# Substitutions in a minibinder against a CarD-like protein

The target is a CarD-like/TRCF RNAP-interacting domain-containing protein from Eubacteriales.

Target sequence: MLKINDIVLYEAEGVCKIKDITKENFGEGIMEYYVLQPIYKDSLMIFVHTGNDHLISKMRRVLSREEIEKIILTMPEEELLSIEDESEREIKYQEIINSGDRRAVVKLIKTIYLRQKNRKEQKKKPYVIDERFLKEAEKLLYDEFALVLNVKPNQVLPLIIKQIEYSKKEKGQCMQPAII

Starting binder: MTEEEREIIREAAREFRELRRELERSGDRNAAQAVYRPDPDNGVGIISGISRDGDDLERRLIINYRRRRRR

In silico complex, binder last:
């Protein structure tokens, strides 16, 4: 059972705080809800019925600092997504964002970044779908990183690059772009 | 929650109930059900909110409701 002030990762909304547990009538009688508030979008309150086991099962714990640091250091090694059917690309992107699987979100970010780089080298515009989902995926992941690492969200990417570059220098490895 | 936040929620709940009644009177049952759906086994869950002037969502609730299959 979740408690007031617990922090959870909730699907595409990212890290949310359990702001309250309250009873309210939204047209189907008085029912009990968890009130989730995204940490970095406090204009939004999400009411999740405490009896809705499916929605509650989608909530994930926030990662520890150590878990996040491990993800950061392994980002260069993370595989790219393989999407065989382009008609399913948007659906696959959304499933990953909703999944609570941070390593899958890393794969998504890397895949989109590479696709945008290849498009730029060909002097073509980025795909609209890639721009939209990259923004959403980065916000989802970096908001959690910012919260746990105690930095502002806009400082997360520089921190990731710095940590990866420091790790490669310690190992004597050839320097390449940190994310790719 | 603060008392101000509770009042905002009560106001939003009144607005949701009124909107639901209006949609039911007009025969738009899909819109009324999309705002809130208490039966998760047969519903299509969406993240929904009501915005009246662009920023109302800052003070409105969104009921996250999802169709699912349990096996």
């Amino acid at each position: 059972m979740l408690k007031i002030n617990d922090i959870v990762l909730y699907e595409a909304e990212g890290v949310c705080k359990i702001k309250d547990i309250t009873k309210e009538n939204f047209g189907e009688g008085i029912m009990e809800y968890y009130v989730l508030q995204p940490i970095y979008k406090d204009s939004l309150m999400i009411f999740v019925h405490t009896g809705n086991d499916h929605l509650i099962s989608k909530m994930r714990r926030v990662l520890s600092r150590e878990e996040i640091e491990k993800i950061i250091l392994t980002m260069p090694e993370e595989e790219l997504l393989s999407i065989e059917d382009e008609s399913e690309r948007e659906i696959k992107y959304q499933e990953i964002i909703n999944s609570g699987d941070r390593r899958a979100v890393v794969k998504l970010i890397k895949t989109i970044y590479l696709r945008q780089k290849n498009r730029k080298e060909q002097k073509k515009k980025p795909y609209v779908i890639d721009e939209r989902f990259l923004k959403e995926a980065e916000k989802l992941l970096y908001d959690e990183f910012a919260l746990v690492l105690n930095v502002k969200p806009n400082q997360v990417l520089p921190l990731i690059i710095k940590q990866i570059e420091y790790s490669k220098k310690e190992k004597g490895q050839c320097m390449q772009p940190a994310i790719i | 929650m603060t008392e101000e936040e509770r009042e905002i929620i009560r106001e939003a709940a009144r607005e949701f109930r009124e909107l639901r009644r209006e949609l039911e009177r007009s025969g738009d049952r899909n819109a009324a059900q999309a705002v809130y759906r208490p039966d998760p086994d047969n519903g299509v869950g969406i993240i929904s909110g009501i915005s009246r002037d662009g920023d109302d969502l800052e003070r409105r609730l969104i009921i996250n409701y999802r169709r699912r299959r349990r096996r």

All structures and binding effects here are predictions from modelled interfaces, not measurements.

## 1. R59F/I62E

In the binder's third strand, R59 has no persistent target contact, while I62 shares a backbone hydrogen bond with target F47. The mutant is predicted to improve binding greatly and becomes the parent sequence.

The binder repositions: F59 takes over the backbone bond and lies against target F26, Y33 and F47, while E62 hydrogen-bonds to target S43. Filling an aromatic patch probably helps, although neither substitution is tested alone.

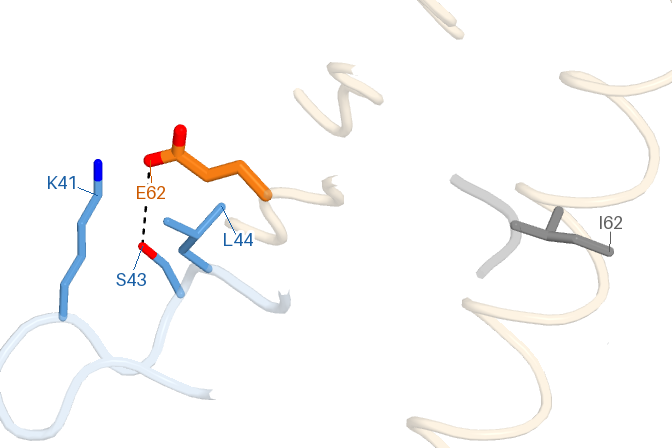
I62E near target K41, S43 and L44, with the old binder overlaid on the new pose (old side chain gray, new orange, target residues blue). The close-ups each come from a single predicted structure, whose polar contacts are dashed; the discussion ignores those that don't recur across predictions.

## 2. E62L/I63R

Binder E62 hydrogen-bonds to target S43, while I63 pairs with the S43 backbone and touches target M45. Predicted binding is impaired, so the parent sequence stays.

R63 keeps the contacts of I63. L62 touches target S43 and L44 but has no side-chain hydrogen bond, a plausible cost. Binder M1 also leaves target K19 and D20.

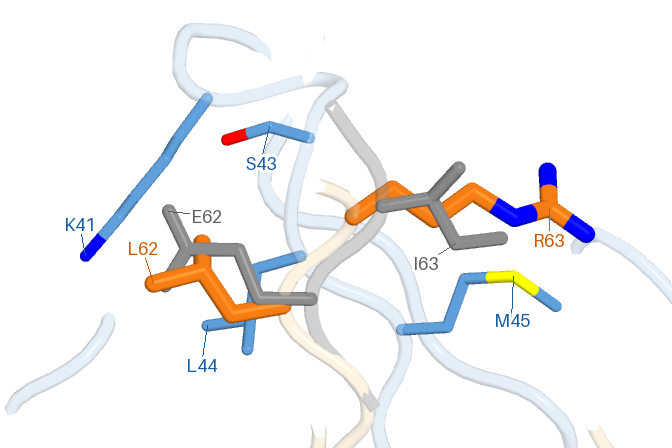
E62L/I63R with target K41, S43, L44 and M45.

## 3. M1L/R60Q

Binder M1 rests against target K19, D20 and T22, and R60 touches target I46 and forms a salt bridge with target E13. Together, the substitutions are predicted to impair binding and are dropped.

L1 preserves the methionine's contacts and adds target M45. Neutral Q60 retains only I46, making the lost salt bridge the likelier cause.

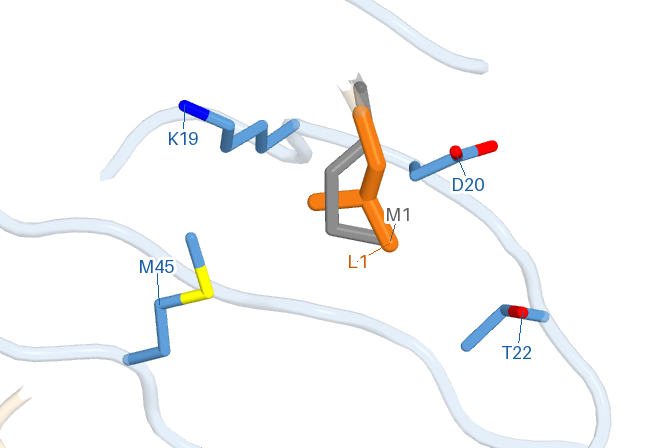
M1L beside target K19, D20, T22 and M45.

## 4. I9V

I9, in the binder's first helix, contacts target E24, M45 and F47. Valine is predicted to improve binding, and this mutant becomes the parent sequence.

V9 keeps E24 and F47 but gives up M45. The smaller hydrophobic side chain may seat the helix more comfortably, though no new contact explains the gain.

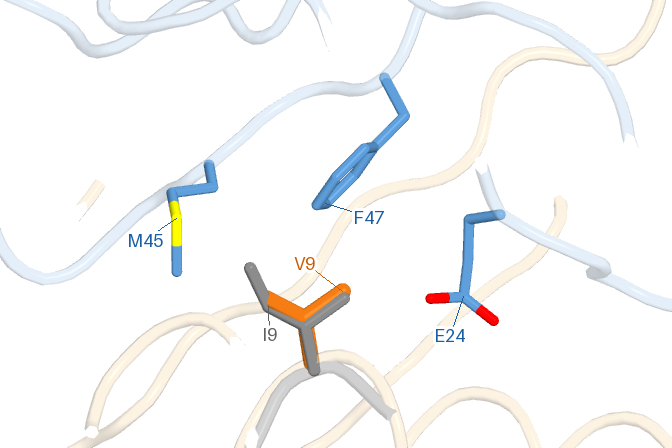
I9V with target E24, M45 and F47.

## 5. R6E/L61G

Binder R6 forms a salt bridge with target D20, and L61 shares a backbone hydrogen bond with target M45. This pair is predicted to impair binding severely and is not kept.

E6 puts a negative charge beside D20, while G61 loses the backbone bond and only grazes target F47. Charge repulsion and a more flexible strand could both contribute.

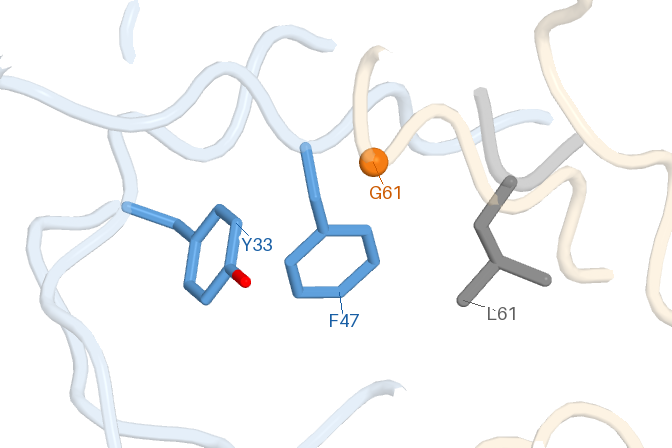
L61G near target Y33 and F47, with the old binder overlaid on the new pose.

## 6. R14P/D56A

Binder R14, in the first helix, has no lasting target contact, whereas D56, in the third strand, touches target N52, H54 and L55. Binding is predicted to improve, and both substitutions enter the parent sequence.

P14 also stays clear of the target, and A56 retains H54 and L55. A small nonpolar group may suit this surface better than a carboxylate, which is costly to strip of water. Proline usually disturbs helices, and its own effect is unresolved.

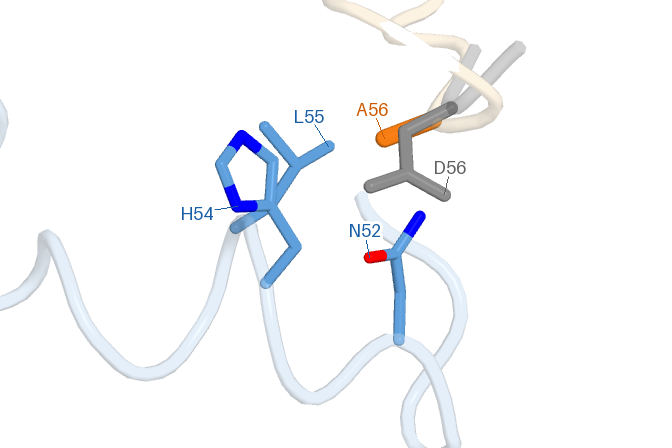
D56A beside target N52, H54 and L55.

## 7. F59W/I63L

Binder F59 sits against target F26, Y33 and F47, and I63 bonds to the backbone of target S43. The mutant is predicted to impair binding, leaving the parent sequence unchanged.

Both positions keep their backbone bonds, but W59 loses Y33 and binder E62 loses contact with S43. The larger ring may fit the aromatic patch less well, though L63 could share responsibility.

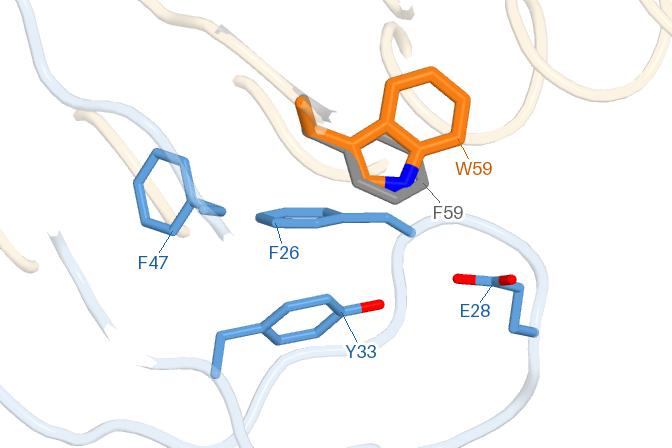
F59W among target F26, E28, Y33 and F47.

## 8. A56Y/F59W

Binder A56 touches target H54 and L55, and F59 occupies the aromatic patch. The substitutions are predicted to impair binding severely and are discarded.

The mutant cannot be placed reliably on the target, so its contacts are unknown. Enlarging both side chains may crowd the strand.

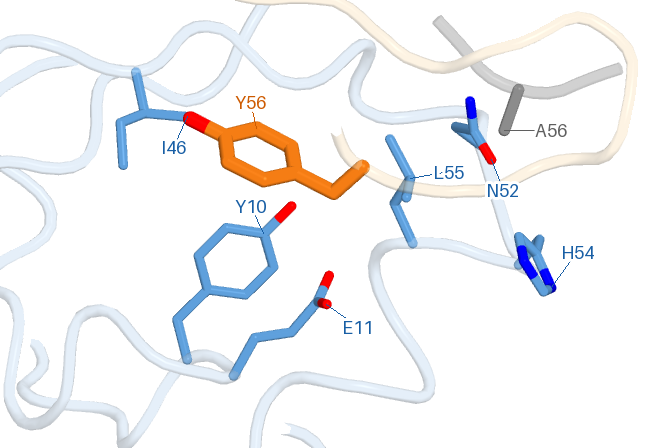
A56Y overlaid on the earlier design's pose, with target Y10, E11, I46, N52, H54 and L55.

## 9. R20M/L61M

Binder R20, in the first helix, forms a salt bridge with target E28, while L61 pairs with the backbone of target M45. Binding is predicted to be impaired, and the parent sequence stands.

M61 preserves the backbone bond, but M20 only brushes target F26, G27 and E28. Losing the charge pair probably outweighs new contacts from binder L57 and E58.

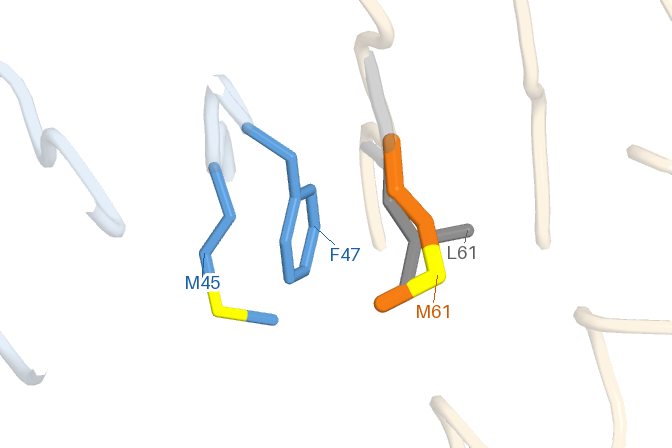
L61M with target M45 and F47.

## 10. V9T/A56M

Binder V9 contacts target E24, F26 and F47, and A56 contacts target H54 and L55. This combination is predicted to impair binding and is set aside.

T9 keeps the same neighbours but brings a hydroxyl to a largely nonpolar site. M56 trades L55 for target N52, and binder F59 loses side-chain contact with F47. Added polarity or added bulk could be responsible.

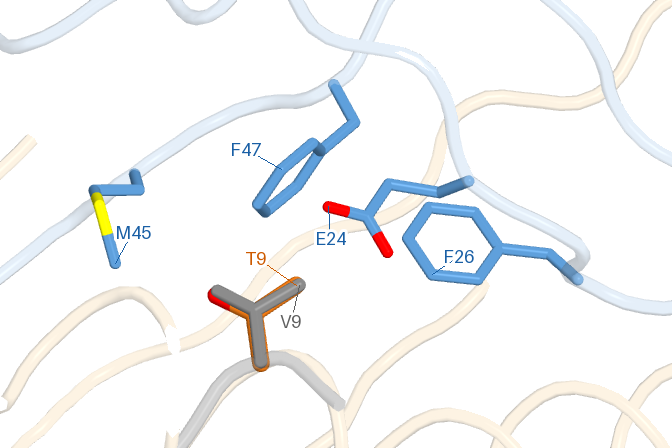
V9T with target E24, F26, M45 and F47.

## 11. A56W

The methyl group of binder A56 lies against target H54 and L55. Tryptophan here is predicted to impair binding, so alanine stays.

W56 loses both contacts and touches only target N52. As a single substitution, it gives direct evidence that a large ring suits this site poorly, probably for lack of room.

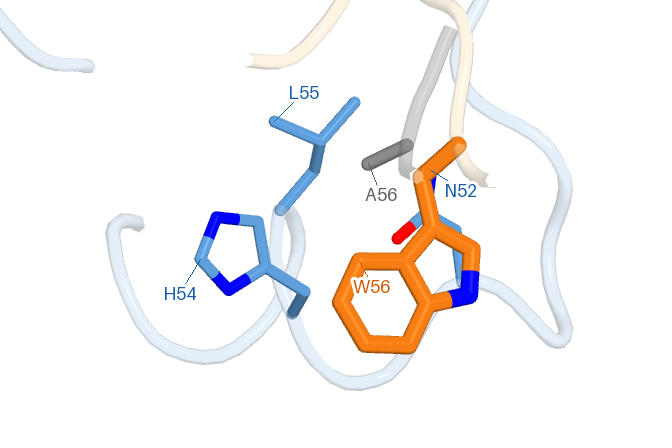
A56W beside target N52, H54 and L55.

## 12. R6K/I63S

Binder R6 pairs with the charge of target D20, and I63 with the backbone of target S43. The prediction is severely impaired binding, and neither substitution is kept.

K6 remains positive but scarcely reaches D20, suggesting that arginine's length and geometry matter. S63 keeps the backbone bond, although serine favors strands less than isoleucine does. Binder D53 also loses its hydrogen bond to target H54.

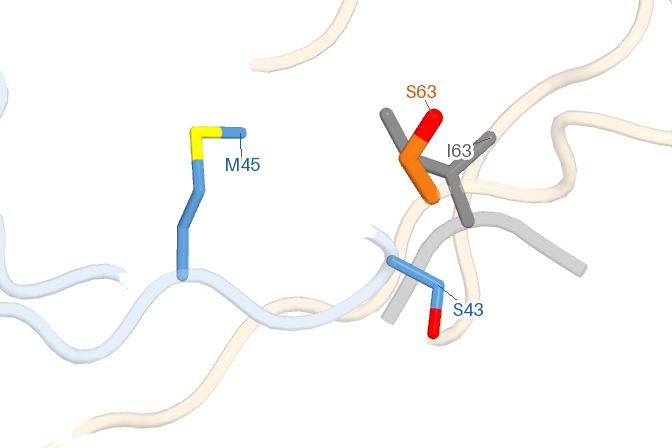
I63S with target S43 and M45.

## 13. R6D/I63H

In the parent sequence, R6 makes the salt bridge to target D20 and I63 the backbone bond to target S43. These substitutions are predicted to impair binding severely and are dropped.

No dependable binding arrangement emerges. Aspartate would likely repel D20, consistent with the R6E-containing mutant, but the effect of H63 cannot be separated.

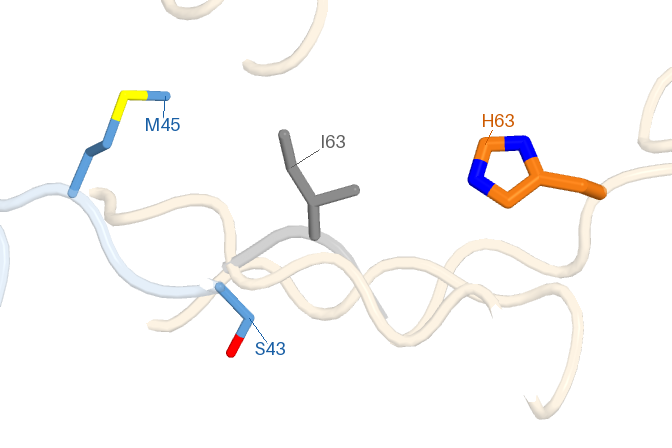
I63H overlaid on the earlier design's pose, with target S43 and M45.

## 14. F16Y

F16, in the binder's first helix, rests against target F26. Tyrosine is predicted to impair binding severely, so phenylalanine remains.

Y16 still touches F26, while binder R60 loses some contact with target E13. The added hydroxyl may be poorly accommodated, but the contacts do not explain so large an effect.

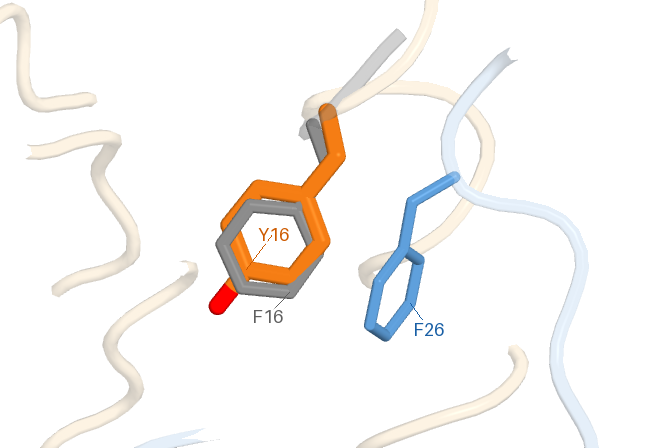
F16Y against target F26.

## 15. R17W

Binder R17 hydrogen-bonds to the backbone of target N25 and lies along target F26 and G27. The mutant is predicted to impair binding severely and is not carried forward.

W17 keeps F26 and G27 but loses the hydrogen bond. The binder shifts, its A13 leaving F26 and its F59 losing side-chain contact with target F47. Arginine therefore seems to anchor the helix to this loop.

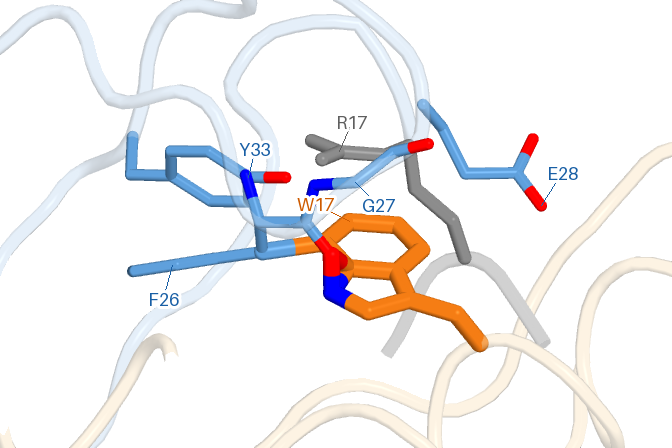
R17W near target F26, G27, E28 and Y33, with the old binder overlaid on the new pose.

## 16. R17H/E62M

Binder R17 holds the target's N25–G27 loop, while E62 touches target S43 and, in the current parent sequence, forms a salt bridge with target K41. Predicted binding is strongly impaired, and the parent sequence is retained.

H17 touches only G27, and M62 only S43. Histidine is probably too short to reach the N25 backbone, and methionine cannot supply the charge pair.

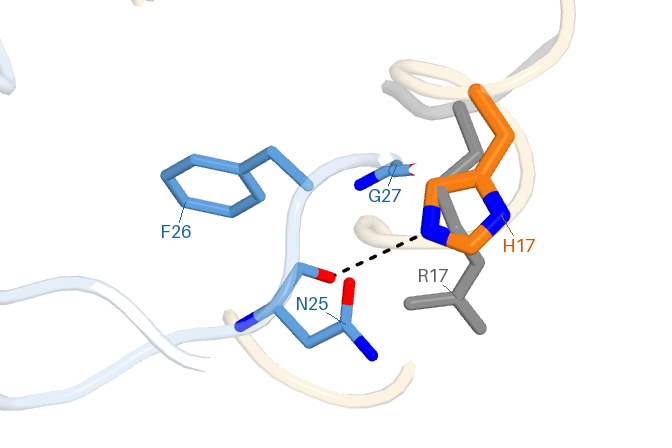
R17H with target N25, F26 and G27.

## 17. A56D/E62I

Binder A56 contacts target H54 and L55, and E62 contacts target K41 and S43. Restoring both starting residues is predicted to impair binding severely, so the reversal is discarded.

D56 makes no sustained contact, and I62 lies against target L44 and I46 instead. The salt bridges to K41 and from binder D53 to target K58 both disappear. The result supports the earlier substitutions jointly, without separating them.

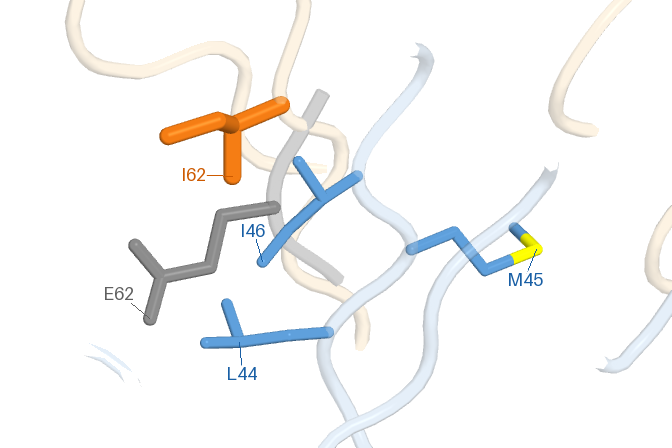
E62I near target L44, M45 and I46, with the old binder overlaid on the new pose.

## 18. A56K/E58Q

Binder A56 touches target H54 and L55. Binder E58 hydrogen-bonds to target Y10, touches target I46 and sits near the like charge of target E11. The mutant is predicted to impair binding and is not kept.

Q58 removes the like-charge pairing while preserving the other contacts, but K56 loses L55. Lysine is the likelier liability, since every tested replacement of A56 loses L55 or a reliable pose.

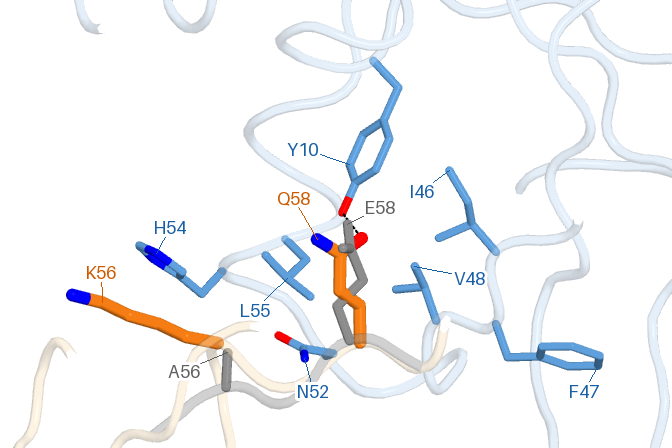
A56K/E58Q with target Y10, I46, F47, V48, N52, H54 and L55.

## Resulting design and target preferences

The best design is mutant 6, which carries I9V/R14P/D56A/R59F/I62E and is predicted to bind far better than the starting binder.

Final sequence: MTEEEREIVREAAPEFRELRRELERSGDRNAAQAVYRPDPDNGVGIISGISRDGDALEFRLEINYRRRRRR

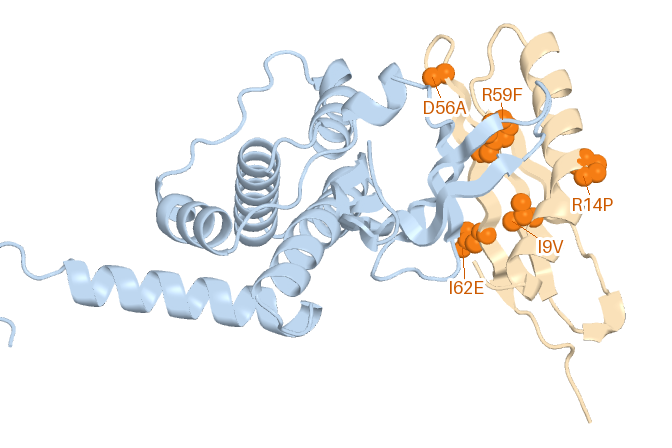
The final complex, with the target pale blue, the binder pale orange and side chains that differ from the start as orange spheres.

The predictions favor a binder that surrounds the target's F26, Y33 and F47 patch with closely fitting nonpolar groups: valine at binder position 9, and phenylalanine at 16 and 59. Binder residues 59, 61 and 63 form backbone bonds with target F47, M45 and S43, respectively, and appear best kept strand-forming. Small, nonpolar alanine is favored at 56, against target H54 and L55.

Around this core, the modelled interface favors arginine at binder position 17 for the target N25 backbone, and at 6, 20 and 60 for target D20, E28 and E13. Glutamate at 62 complements target K41 and S43.

The clearest things to avoid are tyrosine at binder position 16 and tryptophan at 17 or 56, each tested alone. Paired substitutions also argue, less directly, against replacing the salt-bridging residues, adding bulk or charge at 56, or placing threonine at 9, tryptophan at 59 or glycine at 61.